The binder covers a largely hydrophobic stretch of strands on stage V sporulation protein S from Bacillales, along with a neighbouring helix and loop. Lysines border this surface. All structures and outcomes here are computed, and none has been confirmed by experiment.

Target sequence: MLLFESYFYLALARFLKGRPFSKIAPSLGNKMAETTFALNASEKEALMGISQAIHLMSRYTFWESQCLVKAIAAMKMLERRQIESTLYLGTAKDEKGEFIAHAWLRSGPFYVTGSEGMERFTVVNKFAKRIESGM

Starting binder, 67 residues: SKIEKKISKVQDQLSDVFAQFMDVVGEGDDSEKTEKKKERLSEKFEELLEEYKELKEELAEEEAELQ

Backbone model:
Amino acid sequence: MLLFESYFYLALARFLKGRPFSKIAPSLGNKMAETTFALNASEKEALMGISQAIHLMSRYTFWESQCLVKAIAAMKMLERRQIESTLYLGTAKDEKGEFIAHAWLRSGPFYVTGSEGMERFTVVNKFAKRIESGM
Amino acid sequence: SKIEKKISKVQDQLSDVFAQFMDVVGEGDDSEKTEKKKERLSEKFEELLEEYKELKEELAEEEAELQ
């Protein structure tokens, strides 16, 4: 079940990536905001399962899934489950002095996608996907 | 404030450059043409990050004056 869902959202995220960023940015959440770092034990299993499913399924898709595609896919799977998350966009310089870019997703204290090497990147923007209440 | 509006504008510009950079890196076929685009986008990154840093310092100074 989770693998089929992850495949669908990876495909959807790749489609969304093909649009201008200004058109998809509002759907990513509140600009330059962060969601809580507090652990919610009831969400832990879902966070780990989604992280694993995205990682595994991205190897079997017919297209290459970039870090931004993986982050958006994971964010939407969490949103469907009423779990908030924060998407980060970062830049760094490689060993040759050239800019590199990376995107990663966090929910609570867990980094769901893109955590490898994220500490070397400078965050240039971030988006908090919060779950709306009826209030 | 006027400084906060400038900061928000720079952040939007950084996000636009980020998206363009990700698209260029994702192609990776015409190396000379692609390298020129990367270089231009990298220069824009440096300009915007410098402006961002200066504006944040300016804002911090303004807030300090309020005691």

On the binder's first helix, F18 lies against target L89, A101 and H102, while F21 covers target F99, I100 and A101. On its second helix, S42, F45, E46 and L49 gather around target F99. Both chains have an F21, so target residues are labelled throughout, and unlabelled ones are the binder's.

## Candidate 1

Let's talk about F18Y/F21H/M22Q/Y52F. It is predicted to hurt binding, and no reliable bound arrangement emerges. Three hydrophobic side chains around target A101 become more polar together, which may suit those nonpolar strands poorly.

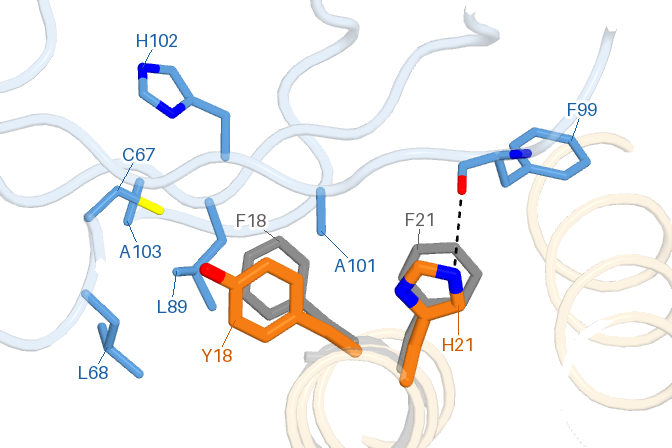
F18Y/F21H near target L89, F99 and A101, with old side chains gray, new ones orange and target residues blue. Here and below, any dashes link polar atoms that lie close in one sampled model; the text goes by what most predictions agree on, which may be fewer bonds.

## Candidate 2

Applied to the working design, still the starting sequence, D12E/S15Y/E46L/L49P disfavors predicted binding. The pose is uncertain, but leucine cannot keep E46's salt bridge to target K93, tyrosine may crowd target F21, and proline could distort the second helix.

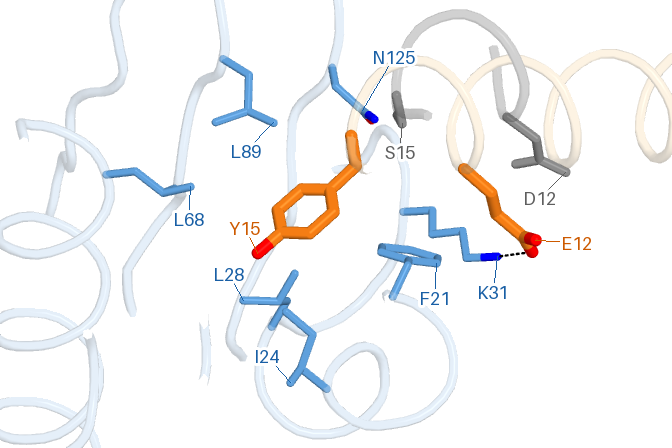
S15Y/D12E beside target F21, K31 and N125.

## Candidate 3

Carrying L14V/F21Y/L49K/Y52H, the binder is expected to attach about as firmly as before. V14 still meets target V124. Y21 gives up target I100 but hydrogen-bonds to the backbone of target F99, a residue K49 no longer touches. These changes may cancel, and the mutations are not kept.

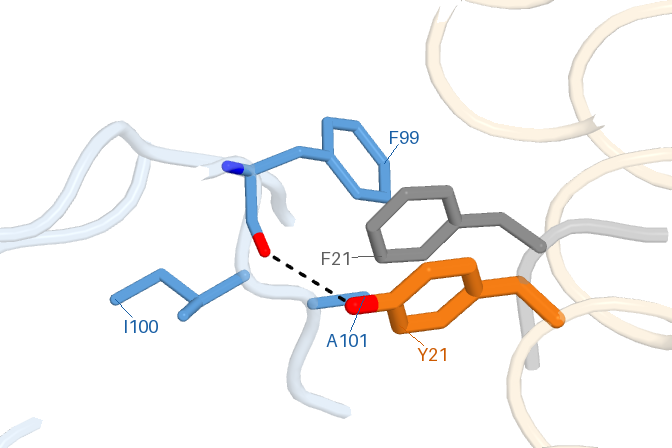
F21Y with target F99, I100 and A101.

## Candidate 4

Against the target, the A19M/F21I variant is predicted to perform worse than the working design. It lengthens the side chain facing target F21 and removes an aromatic ring beside target F99. Without a dependable pose, contacts cannot tell which change matters.

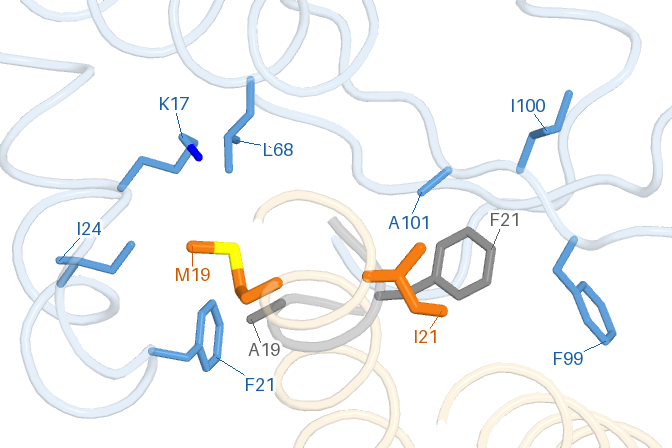
A19M/F21I with target F21, I24, F99 and I100.

## Candidate 5

Consider A19L/E35Q/S42Q/F45P. It leaves predicted binding about unchanged and is not adopted. L19 reaches target L68 as well as target F21, and Q42 hydrogen-bonds to the backbone of target F99. Possibly offsetting this, P45 loses target T91 and F18 loses target L89.

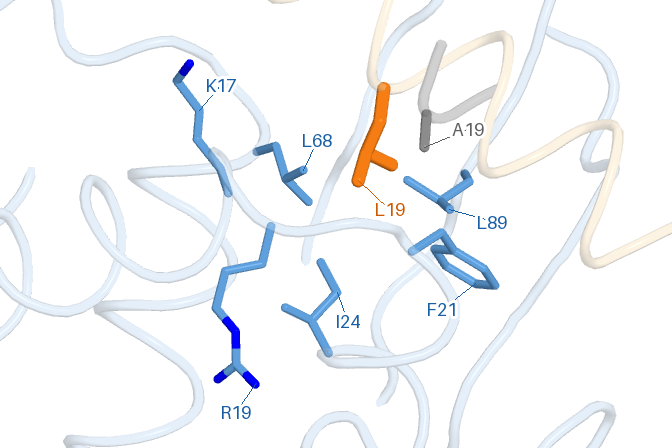
A19L among target F21, I24 and L68.

## Candidate 6

Applied to the working design, D12E/F18L/G26H/E46F disfavors modelled binding and leaves the binder's placement unclear. Plausible costs include losing the F18 ring from the strands and the E46 charge that pairs with target K93.

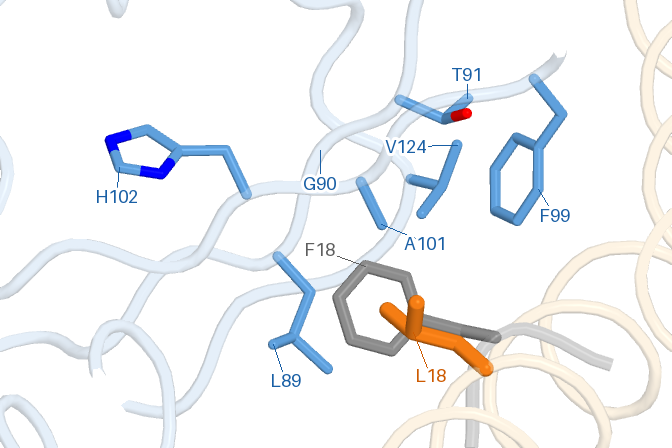
F18L facing target L89, A101 and H102.

## Candidate 7

With F21H/M22E/E35K/F45Y, the binder is predicted to hold with roughly equal firmness, so the working design stands. H21 hydrogen-bonds to the backbone of target F99, Y45 hydrogen-bonds to target T91, and position 22 shifts from target A101 to target Q66. S42 and L49 lose touch with target F99, perhaps balancing the new bonds.

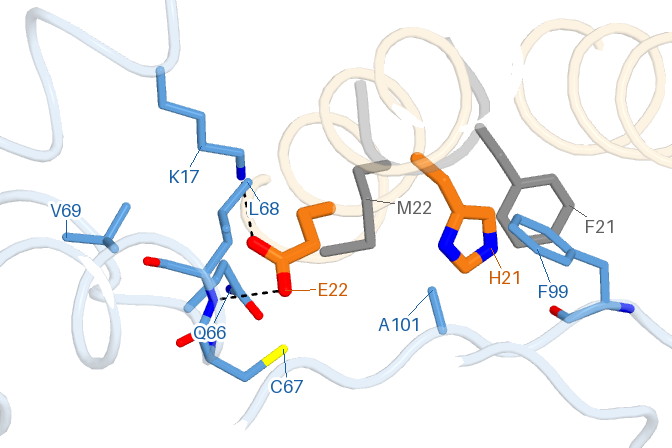
F21H/M22E near target Q66, F99 and A101.

## Candidate 8

The D16E/A19L variant outperforms the working design in predicted binding and replaces it. On the first helix, D16 has no consistent partner, whereas the longer E16 rests against target F21 and hydrogen-bonds to its backbone. L19 keeps alanine's contact with target F21 and extends to target I24. Greater reach toward this hydrophobic helix probably helps, though neither mutation is tested alone.

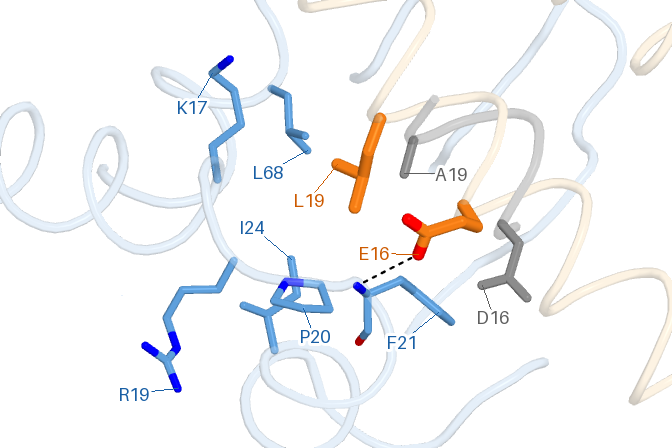
A19L/D16E around target P20, F21 and I24.

## Candidate 9

Let's turn to S15A/F45Y/E46S/L49F. It hurts computed binding and yields no trustworthy complex. Alanine lacks S15's hydroxyl near target N125, serine cannot form a salt bridge with target K93, and the larger residues at 45 and 49 might crowd target F99.

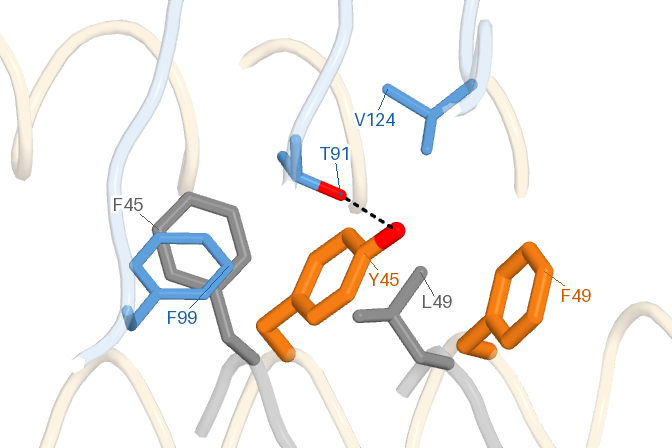
F45Y/L49F beside target T91, F99 and V124.

## Candidate 10

Applied to the working design, S15G/E27S/F45H/L49M favors predicted binding and is carried forward. H45 keeps a ring against target T91 and F99 while adding a hydrogen bond to the threonine, which seems a good match for this partly polar spot. Position 49 moves from target F99 to target V124. G15 gives up target F21 but bonds to target N125 through its backbone, and S27 has no regular partner. The gain belongs to the set as a whole.

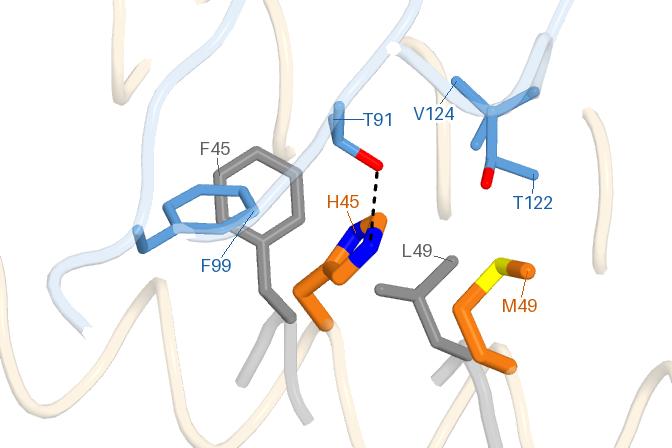
F45H/L49M with target T91, F99 and V124.

## Candidate 11

Carrying S8N/E16D/M22V/D23H, the binder is expected to attach less firmly. D16 loses the hydrogen bond to target F21's backbone, V22 only grazes target Q66 and A101, and N8 still bonds to target K31 but loses the backbone link. The shorter side chains at 16 and 22 appear to fall short of their partners.

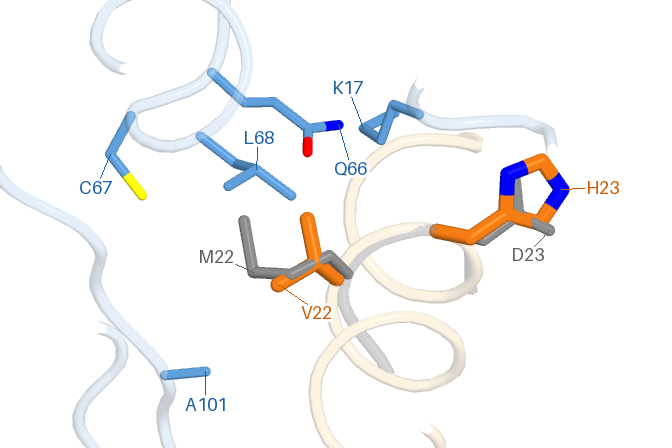
M22V/D23H near target K17, Q66 and A101.

## Candidate 12

Against the target, Q11M/L19I/F21D/M49L is predicted to perform far worse than the working design, with no credible docking. One suspect is D21, which puts a charge where phenylalanine covers the nonpolar target F99, I100 and A101. The other mutations also alter interface residues and may contribute.

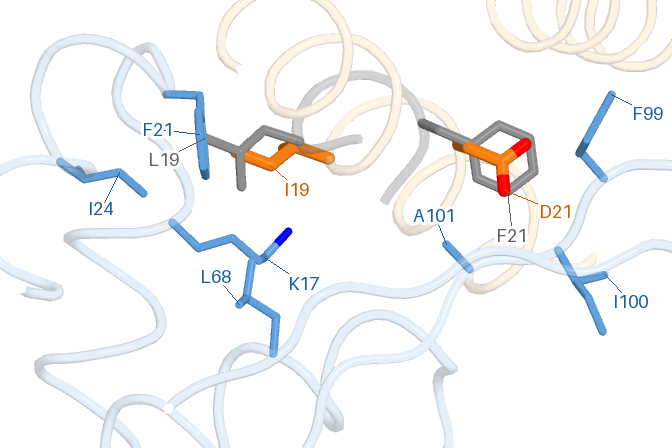
L19I/F21D with target F21, I24, F99 and I100.

## Candidate 13

Take S8Q/E16F/L19E/H45W. It sharply hurts predicted binding, and the bound geometry is unresolved. E19 would bring a charge to the hydrophobic target F21 and I24, F16 cannot make glutamate's hydrogen bond, and tryptophan may be too bulky beside target T91.

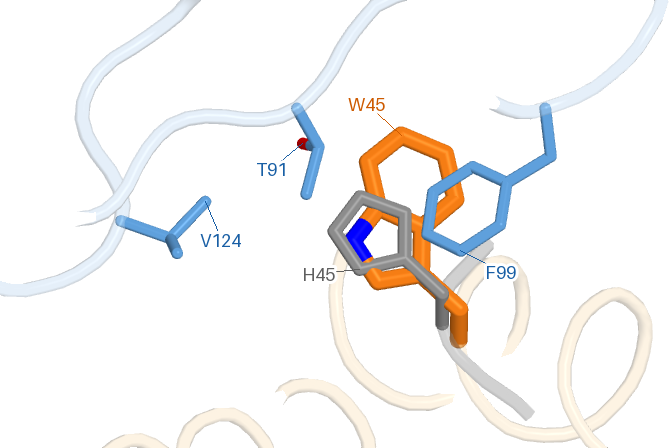
H45W overlaid on the working design's pose, near target T91, F99 and V124.

## Candidate 14

Added to the working design, F21I/M22D/K38H/E57A favors computed binding, and all four mutations are kept. D22 stays against target A101 and forms a salt bridge with target K17. H38, unlike the lysine it replaces, engages target E98 and hydrogen-bonds to the backbone of target F99. I21 retains target F99 and I100 but loses target A101, while A57 has no lasting contact.

F21I also appears in the unfavorable candidate 4, so its company seems to matter. The new polar contacts are a plausible source of the gain, although E39 now sits close to the like-charged target E98.

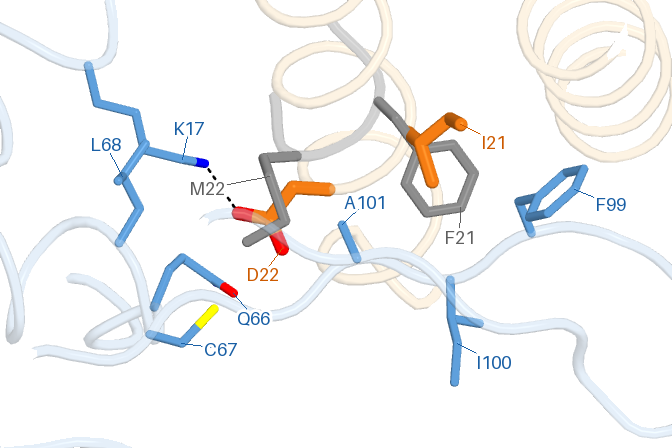
M22D/F21I alongside target K17, F99, I100 and A101.

## Candidate 15

Carrying E39R/Y52E, the binder is predicted to attach more firmly, and it becomes the working design. On the second helix, R39 turns the like-charge encounter with target E98 into a salt bridge. E52 loses tyrosine's faint contact with target M32. Nearby, E46 regains target F99, and M49 moves there from target V124. The charge reversal is the likeliest explanation, though it is not isolated.

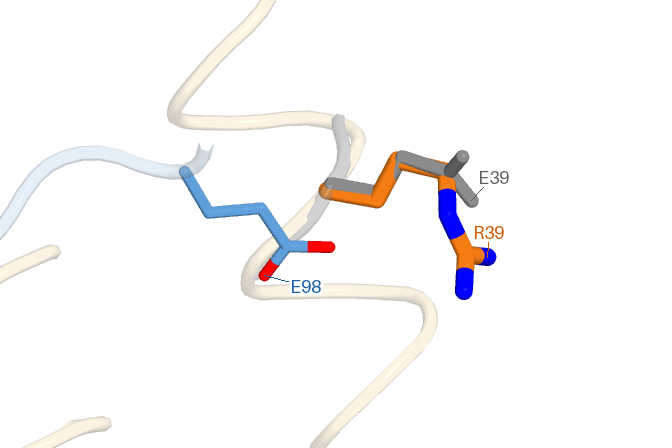
E39R opposite target E98.

## Candidate 16

The G15P/V25I/S42H/E46W variant fares far worse than the working design in predicted binding, and it cannot be placed with confidence. Proline may distort the first helix where its backbone bonds to target N125. W46 removes the charge paired with target K93, and H42 could crowd target E98 and F99.

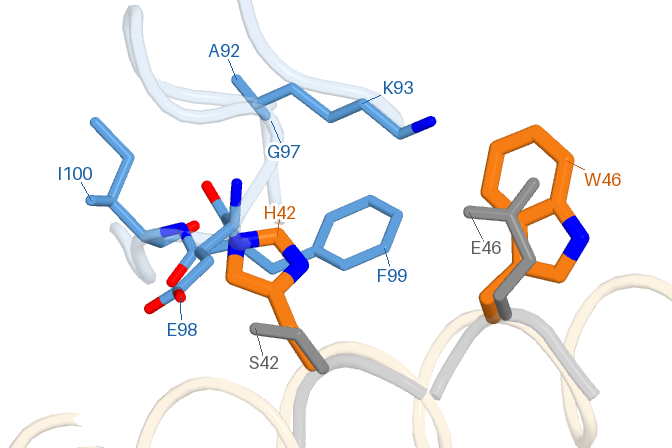
E46W/S42H overlaid on the working design's pose, near target K93, E98 and F99.

## Candidate 17

Let's talk about K5R/D23A/H45N/E46A. It makes little difference to modelled binding and is not kept. The alanines drop salt bridges to target K17 and K93, while N45 preserves the hydrogen bond to target T91. Either those bridges contribute little, or new contacts from L14 to target V124 and from M49 to target T122 compensate.

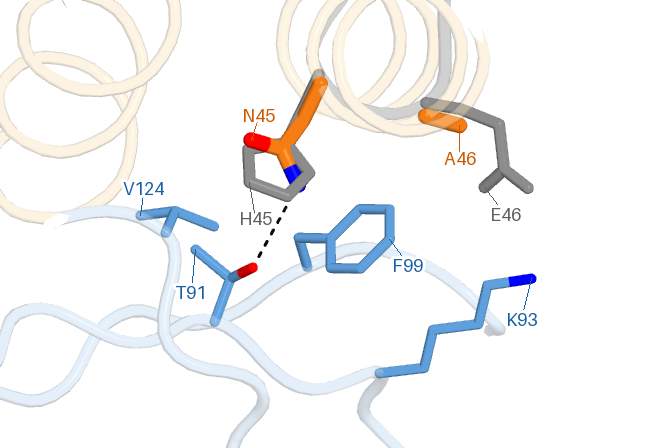
H45N/E46A beside target T91, K93 and F99.

## Candidate 18

Applied to the working design, E35N/R39K/S42I/M49N strongly disfavors predicted binding. No settled pose is available to explain the drop. Branched isoleucine may fit badly where S42 hydrogen-bonds to target F99's backbone, and lysine may not reproduce arginine's pairing with target E98.

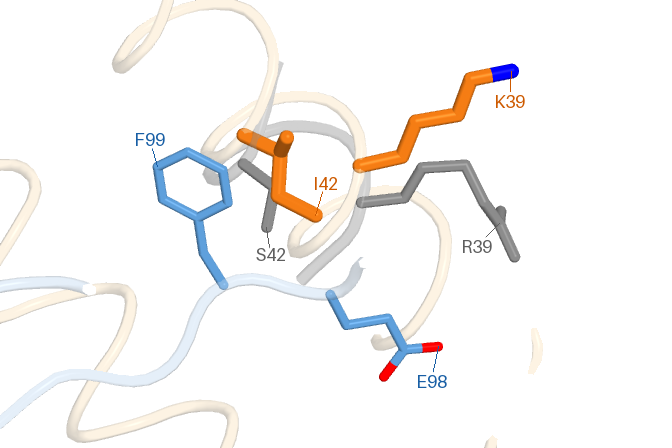
S42I/R39K with target E98 and F99.

## The resulting design

Candidate 15 is the best overall, with far better predicted binding than the start. It carries S15G/D16E/A19L/F21I/M22D/E27S/K38H/E39R/F45H/L49M/Y52E/E57A.

Final sequence: SKIEKKISKVQDQLGEVFLQIDDVVGSGDDSEKTEKKHRRLSEKHEELMEEEKELKAELAEEEAELQ

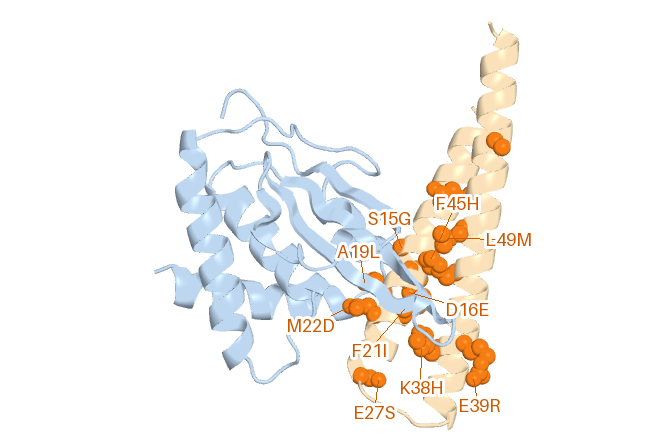
The whole final complex, with the target pale blue, the binder pale orange and side chains that differ from the start as orange spheres.

The predictions favor a hydrophobic centre on the first helix: F18 against target L89, G90, A101 and H102, leucine at 19 against target F21, and an uncharged residue such as isoleucine at 21 beside target F99. Around it, they favor glycine at 15 near target N125, glutamate at 16 to reach target F21's backbone, and H38 and S42 along target F99's backbone. Position 45 suits a side chain that can both touch target F99 and hydrogen-bond to target T91, as histidine does.

Complementary charges line the edge, with D12 facing target K31, D22 facing target K17 and R39 facing target E98. The salt bridges from D23 and E46 look more dispensable.

The predictions disfavor sets that put an acid at 19 or 21, replace F18, place proline or tyrosine at 15, put isoleucine or histidine at 42, or add tryptophan at 45 or 46. Every candidate combines mutations, so each of these preferences remains an inference.